User: An arginine flanked by valine and glycine sits in a loop at this site on a helix-hairpin-helix domain-containing protein from Pseudenhygromyxa sp. WMMC2535. The binder is an antibody Fv, numbered sequentially along each chain.

Target: MDPGSLAALDQVVDVNAASAEELTSLPGIGPKRAAAIIAARPFARVDELTRVRGVGPKTLARVRARARVGVPADPAPALPPLHSRTE

Starting binder: VH: QVQLVQSGAEVKETGESLNISCKVSGNTSTVKEISWVRQMPGNGLEWMGRINPKFSKTNYRPSFQGHVTISADKSTSTAYLQWRSLKASDTAMYYCARHTWIDVDGGIEVDVLDIWGQGTMVTVSS VL: EIVMTQSPLTLPVTPGAPASISCRSSQSLLYSDGLNYLDWYLQKPGQSPQLLIYLASNRFSGVPDRFSGSGSGTDFTLKISRVEAEDVGVYYCMQDLKGADFGQGTRLEIK

Computed backbone of the complex, before any changes:
């Protein structure tokens, strides 16, 4: 039945819509990184998570199996993005 | 082994345009961002801005916003610093530098400016 | 923009003696991850800058252990336990928390 894979052992997390608590279910994503992810929304693709301070290629590789961009049905609204300003 | 090789010295006049380059040789996957740093004669280092070529995102020091353009061409692994109209006060040495990822304790990944280009001297006469 | 203030601006040192350079920031560089986003660079005469210390206290690869960094928040120090002739140059601190800002530099001279 599940057309997905065993890699989806937990819920898939939409990085644009998930709550802070749901984001912390991703490997290497603690409460502080989860808040930073919310503040940096929106993301055009999962790779763009590396814009978040402390998130690099190794963290990205760990979350990729359970992280998605762009789609739906998150009961919590995303916070407005806090992109880096010109400084 | 990554190297940043900059274009040669420039002697220009006020009001001319200029485009100087910073070519990344070696493994470009290690480049998070490229920064440009100015050093006016006899003075210290001044960060001008940076570009993330993967996402085409730039961040400028406010005093340089609108005065210069930072860009990159992924197909040639080259970053650029451009002026539409040079001023005498643009006379300086210009460095490019690579931001690369470093792992730190706690699974945190940060970036540092670890490899610098050789510099491009720009002289602007009035 | 974060103002970075170094002292002293010129530091004459006898070979073999210790040296200490102060860097102060107008805002805390301590981020919520517990790290201080403060780096140290050396520019030797006629050369490009080179990284010495990152995140306040971590020596970059290849940097001699006579260099050490310390501090947190707004006050940071670079120390050289025994200055050598090759250490001559201008030392810069740099914040990398919000854009980037360099200190004005400390010129280390052998005397």

Model: That is target Arg53, in a site rich in positive charge. All structures and binding effects here are a model's presumably reasonable guesses, not measurements.

User: Do tryptophan in place of light-chain Tyr37 and glutamine in place of light-chain Leu97 strengthen binding?

Model: No, predicted binding gets weaker. In CDR-L1, Trp37 keeps tyrosine's contact with target Arg53 and adds Gly54. In CDR-L3, position 97 loses its backbone hydrogen bond to Arg53. The pose shifts, and heavy-chain Lys54 loses its salt bridge to target Asp47. Neither edit is kept.

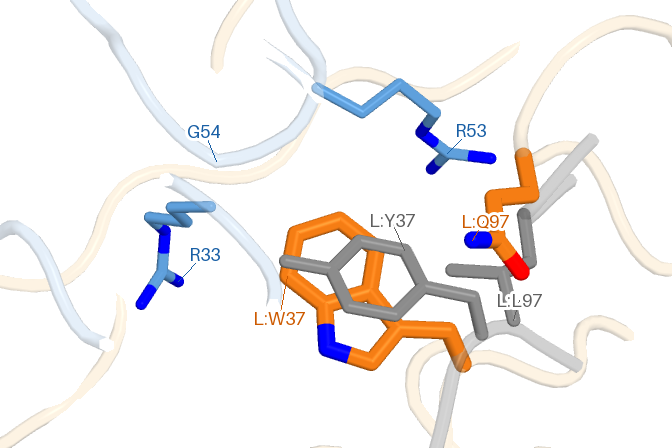
Light-chain Trp37 and Gln97 near target Arg53 and Gly54, with old side chains gray, new ones orange and target residues blue. Each close-up shows one of several predicted models, with close polar atoms joined by dashes; the description keeps to bonds found in a majority of the models.

User: Could histidine in place of heavy-chain Phe55 and tyrosine in place of heavy-chain Glu109 cost some grip?

Model: Yes, the modelled grip loosens sharply, leaving no reliable pose. Phe55 in CDR-H2 lies against target Asp47 and Glu48. Glu109 in CDR-H3 hydrogen-bonds to the target backbone at Gly56, Lys58 and Thr59, where a helix begins. Such sites suit a carboxylate, which tyrosine lacks, though either edit could be responsible.

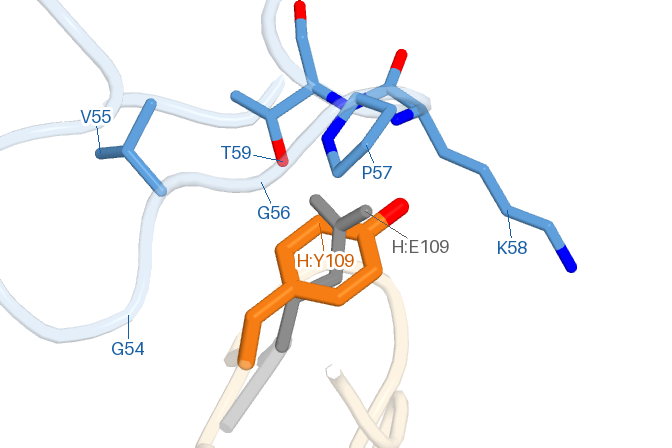
Heavy-chain Tyr109 overlaid on the earlier pose, beside target Gly54 through Thr59.

User: Could methionine in place of heavy-chain Trp101 and tyrosine in place of light-chain Asp33 boost affinity?

Model: No, they likely reduce it greatly, and the model cannot place the binder with confidence. Trp101 in CDR-H3 covers target Thr50, Val55, Gly56 and Pro57, while Asp33 in CDR-L1 has no steady contact. Losing the broad ring is a plausible cause, so far untested alone.

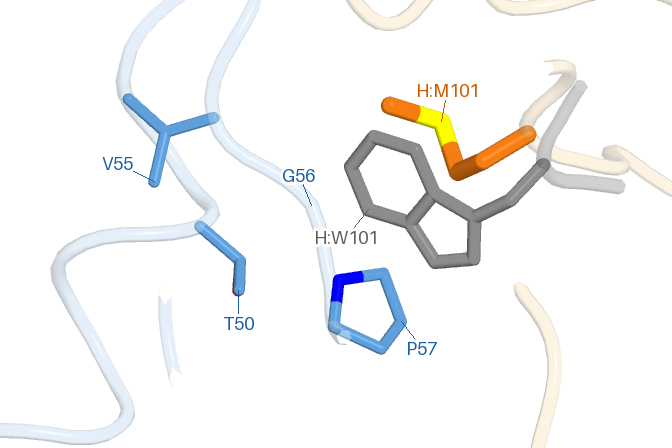
Heavy-chain Met101 overlaid on the earlier pose, near target Thr50, Val55 and Pro57.

User: Do light-chain aspartate in place of Ser32, tyrosine in place of Asp33 and tryptophan in place of Tyr37 strengthen the hold?

Model: Yes, they strengthen predicted binding, giving a new best design so far. Ser32 in CDR-L1 contacts only target Lys32. Asp32 hydrogen-bonds to the backbone of target Gly30, Lys32 and Arg33, another helix start, and forms a salt bridge with Arg33. Tyr33 gains contact with target Gly28 and Arg33, while Trp37 stays against Arg53. The pose shifts, pairing heavy-chain Glu33 with Arg53 but breaking salt bridges to target Asp47 and Glu48. The edits share the credit.

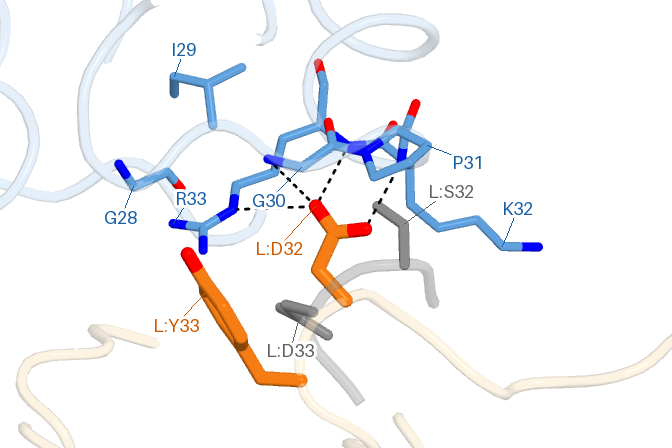
Light-chain Asp32 and Tyr33 beside target Gly28 through Arg33, with the old binder overlaid.

User: Could threonine in place of heavy-chain Glu109 and glycine in place of light-chain Asp32 loosen that hold?

Model: Yes, severely in the prediction, which yields no dependable pose. Both carboxylates at the target's helix starts disappear. Threonine is short and neutral and glycine has no side chain, so presumably neither can substitute.

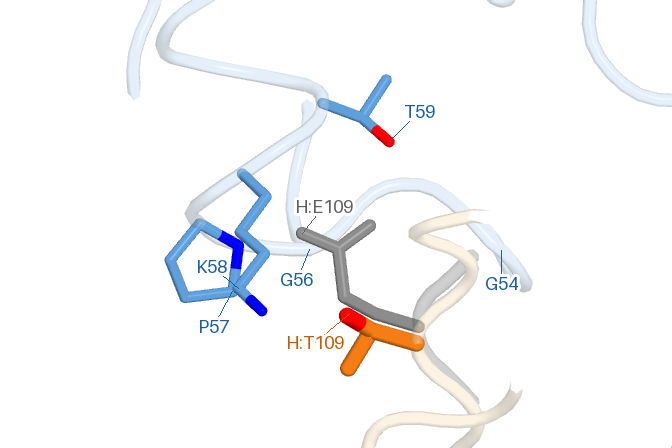
Heavy-chain Thr109 overlaid on the earlier pose, near target Gly56 through Thr59.

User: Could heavy-chain tyrosine in place of Lys54, lysine in place of His99 and tyrosine in place of Asp111 raise affinity?

Model: No, expected affinity falls far, and the placement becomes uncertain. Lys54 in CDR-H2 only grazes target Arg45. In CDR-H3, His99 brushes target Arg53 and Asp111 forms a salt bridge with it. Removing an acid while adding a positive charge nearby probably disfavors that arginine.

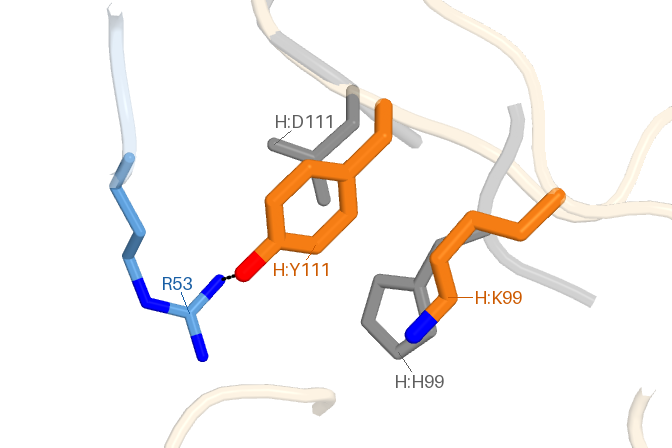
Heavy-chain Tyr111 and Lys99 with target Arg53.

User: Do heavy-chain tryptophan in place of Glu33, histidine in place of Phe55 and glutamine in place of Glu109 strengthen binding?

Model: No, computed binding is much weaker, with no trustworthy pose. Glu33 in CDR-H1 supplies a salt bridge to target Arg53, and Phe55 rests on target Arg45, Asp47, Glu48 and Arg51. Glutamine keeps Glu109's shape without its charge. Lost negative charge may explain this, but the edits cannot be separated.

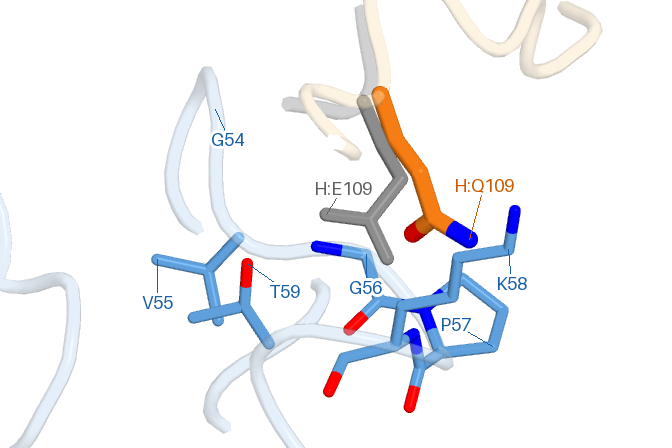
Heavy-chain Gln109 overlaid on the earlier pose, beside target Gly54 through Thr59.

User: Could glutamate in place of heavy-chain Lys57 and aspartate in place of light-chain Tyr33 cost some grip?

Model: Yes, the predicted grip loosens. Position 57 in CDR-H2 adds a salt bridge to its contact with target Arg51, and Asp33 forms one with target Arg33. However, tyrosine's packing against target Gly28 and Arg33 goes, as do heavy-chain Glu109's hydrogen bonds to the target's Gly56 backbone and Thr59 side chain. Extra charge pairs apparently do not compensate.

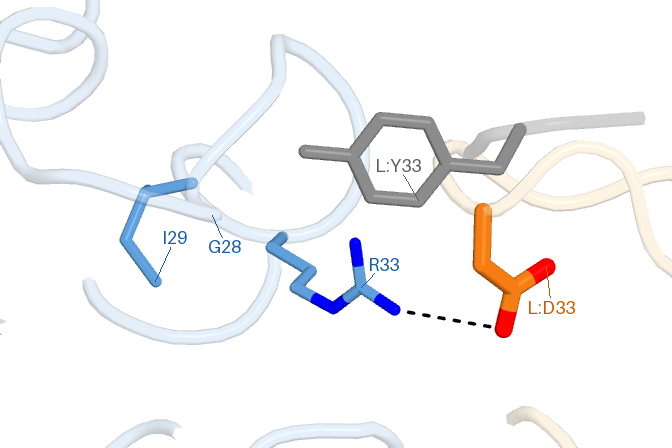
Light-chain Asp33 near target Gly28, Ile29 and Arg33.

User: Could heavy-chain leucine in place of Glu109 and glutamate in place of Asp111 boost affinity?

Model: No, they likely cut it steeply, and no convincing pose emerges. Leucine's side chain cannot hydrogen-bond to the target helix start. Glu111 keeps its charge, though its extra length might disturb the pairing with target Arg53.

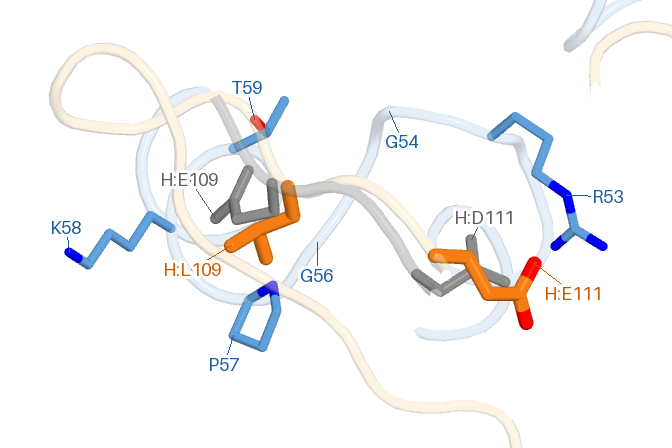
Heavy-chain Leu109 and Glu111 overlaid on the earlier pose, near target Arg53 and Gly56 through Thr59.

User: Does methionine in place of heavy-chain Trp101, alone, strengthen the hold?

Model: No, modelled binding gets far weaker. Methionine touches target Gly54 and Gly56 but gives up Thr50, Val55 and Pro57. Light-chain Asp32 also loses its salt bridge to target Arg33, and light-chain Tyr31 leaves Arg53. In this setting, the larger ring seems to steady the interface.

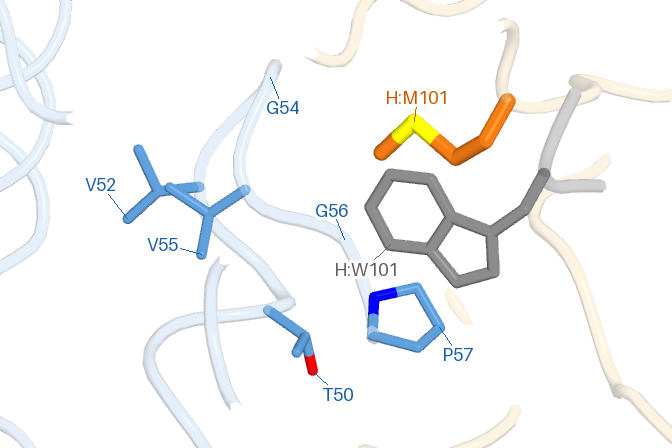
Heavy-chain Met101 near target Thr50 and Gly54 through Pro57.

User: Could isoleucine in place of heavy-chain Glu109 and phenylalanine in place of light-chain Leu30 weaken the grip?

Model: Yes, the expected loss is large, with the pose unresolved. Leu30 in CDR-L1 only skims target Lys32, so suspicion falls on isoleucine, which cannot replace Glu109's hydrogen bonds. The bulkier phenylalanine may contribute too.

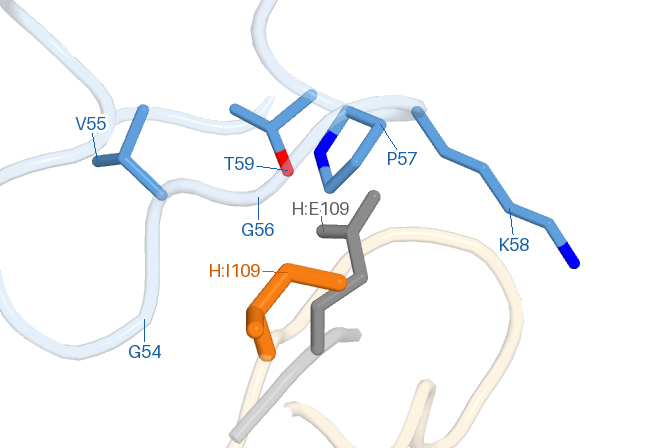
Heavy-chain Ile109 overlaid on the earlier pose, beside target Gly54 through Thr59.

User: Could glutamine in place of light-chain Leu97, alone, boost affinity?

Model: Yes, it likely does, making this the best design so far. Both side chains have only marginal contact with target Arg53, so local contacts do not explain the gain. Elsewhere, heavy-chain Lys32 and Trp101 gain hydrogen bonds to the target backbone at Val52 and Val55, respectively, suggesting an indirect effect.

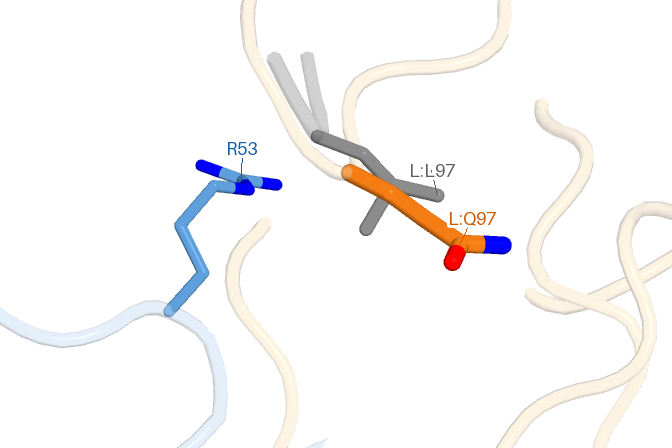
Light-chain Gln97 with target Arg53.

User: Do heavy-chain lysine in place of Asp103 and leucine in place of Asp111 strengthen binding?

Model: No, predicted binding is far weaker, and the model settles on no firm pose. In CDR-H3, Asp103 pairs with target Lys58, while Asp111 pairs with Arg53 and hydrogen-bonds to the target's Gly54 backbone. Both acids go, and the new lysine probably repels Lys58.

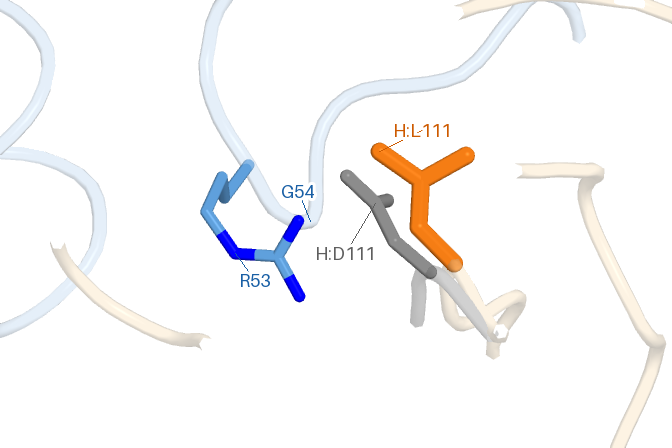
Heavy-chain Leu111 overlaid on the earlier pose, near target Arg53 and Gly54.

User: Could glycine in place of light-chain Asp96 cost some grip?

Model: Yes, the computed grip loosens greatly. This CDR-L3 position keeps its backbone hydrogen bond to target Arg53 but loses the packing and salt bridge. Heavy-chain Lys32 also lets go of target Arg51 and Val52. With only one edit made, the acidic side chain appears important.

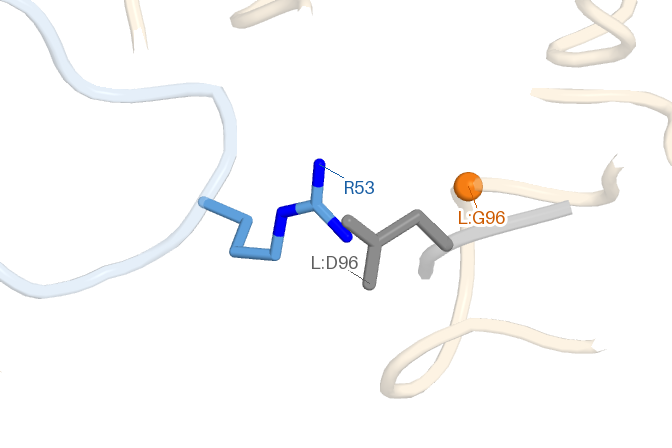
Light-chain Gly96 with target Arg53.

User: Could light-chain glutamine in place of Tyr31 and asparagine in place of Asp32 raise affinity?

Model: No, they likely lower it substantially. Tyr31 in CDR-L1 lies against target Lys32 and Arg33 and hydrogen-bonds to the Arg53 backbone; glutamine retains only Lys32. Asn32 just rests on target Gly30, without aspartate's hydrogen bonds or salt bridge. Similar shape seems insufficient without charge, though the lost ring may matter too.

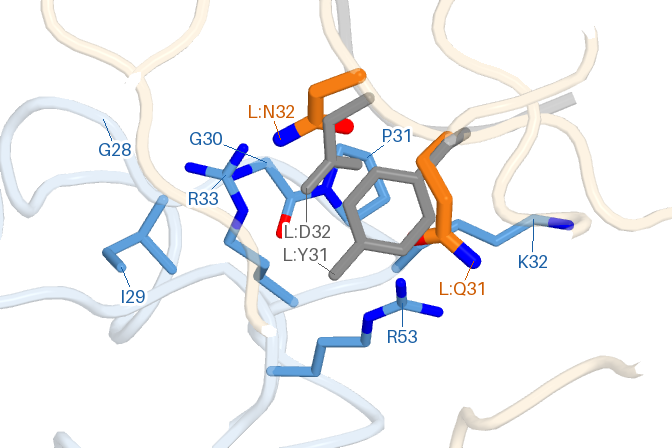
Light-chain Gln31 and Asn32 near target Gly30, Lys32, Arg33 and Arg53.

User: Do heavy-chain methionine in place of Trp101 and isoleucine in place of Leu113 strengthen the hold?

Model: Yes, predicted binding strengthens, and both are kept. Met101 touches target Gly54 and Gly56, giving up tryptophan's Pro57 contact and Val55 hydrogen bond. Heavy-chain Lys32 now bonds to the target's Thr50 and Val55 backbone, and heavy-chain His99 to Arg53. Position 113 in CDR-H3 has no steady contact before or after. Methionine's earlier setback came without Ile113 or light-chain Gln97, so either might explain the reversal.

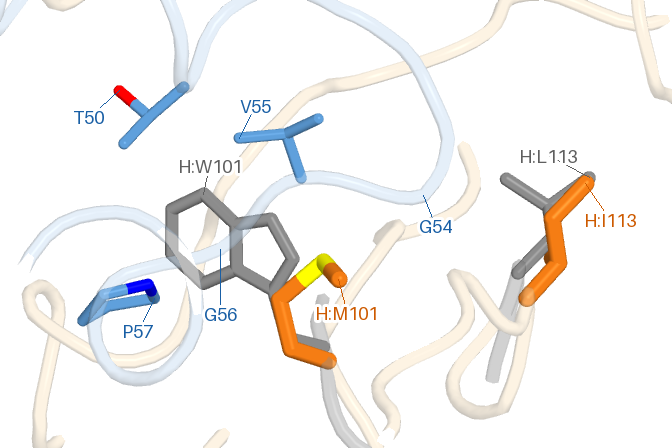
Heavy-chain Met101 and Ile113, with target Thr50 and Gly54 through Pro57.

User: Which design is best overall, and what does this target want?

Model: That last design is predicted to bind far better than the start. It carries heavy-chain Met101 and Ile113 with light-chain Asp32, Tyr33, Trp37 and Gln97.

Final binder: VH: QVQLVQSGAEVKETGESLNISCKVSGNTSTVKEISWVRQMPGNGLEWMGRINPKFSKTNYRPSFQGHVTISADKSTSTAYLQWRSLKASDTAMYYCARHTMIDVDGGIEVDVIDIWGQGTMVTVSS VL: EIVMTQSPLTLPVTPGAPASISCRSSQSLLYDYGLNWLDWYLQKPGQSPQLLIYLASNRFSGVPDRFSGSGSGTDFTLKISRVEAEDVGVYYCMQDQKGADFGQGTRLEIK

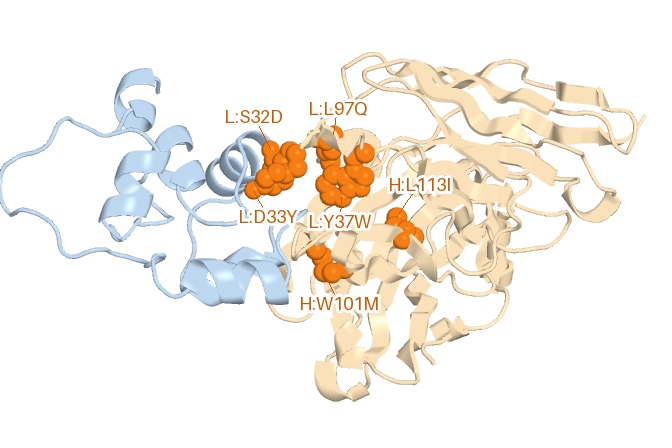
The final complex, with the target pale blue, the binder pale orange and changed side chains as orange spheres.

The predictions favor a carboxylate at each of two target helix starts: heavy-chain Glu109 at Gly56 through Thr59, and light-chain Asp32 at Gly30 through Arg33. Every design replacing either fares far worse, although always alongside other edits.

They also favor acids around target Arg53, namely light-chain Asp96 and heavy-chain Glu33 and Asp111, with heavy-chain Asp103 facing target Lys58. Aromatic light-chain Tyr31, Tyr33 and Trp37 and heavy-chain Phe55 supply packing, while heavy-chain Lys32 bonds to the target backbone.

They argue against neutralizing or reversing those acids, and against assuming that any added salt bridge helps. Heavy-chain Met101 is favored only in context, so such edits are best judged with their companions.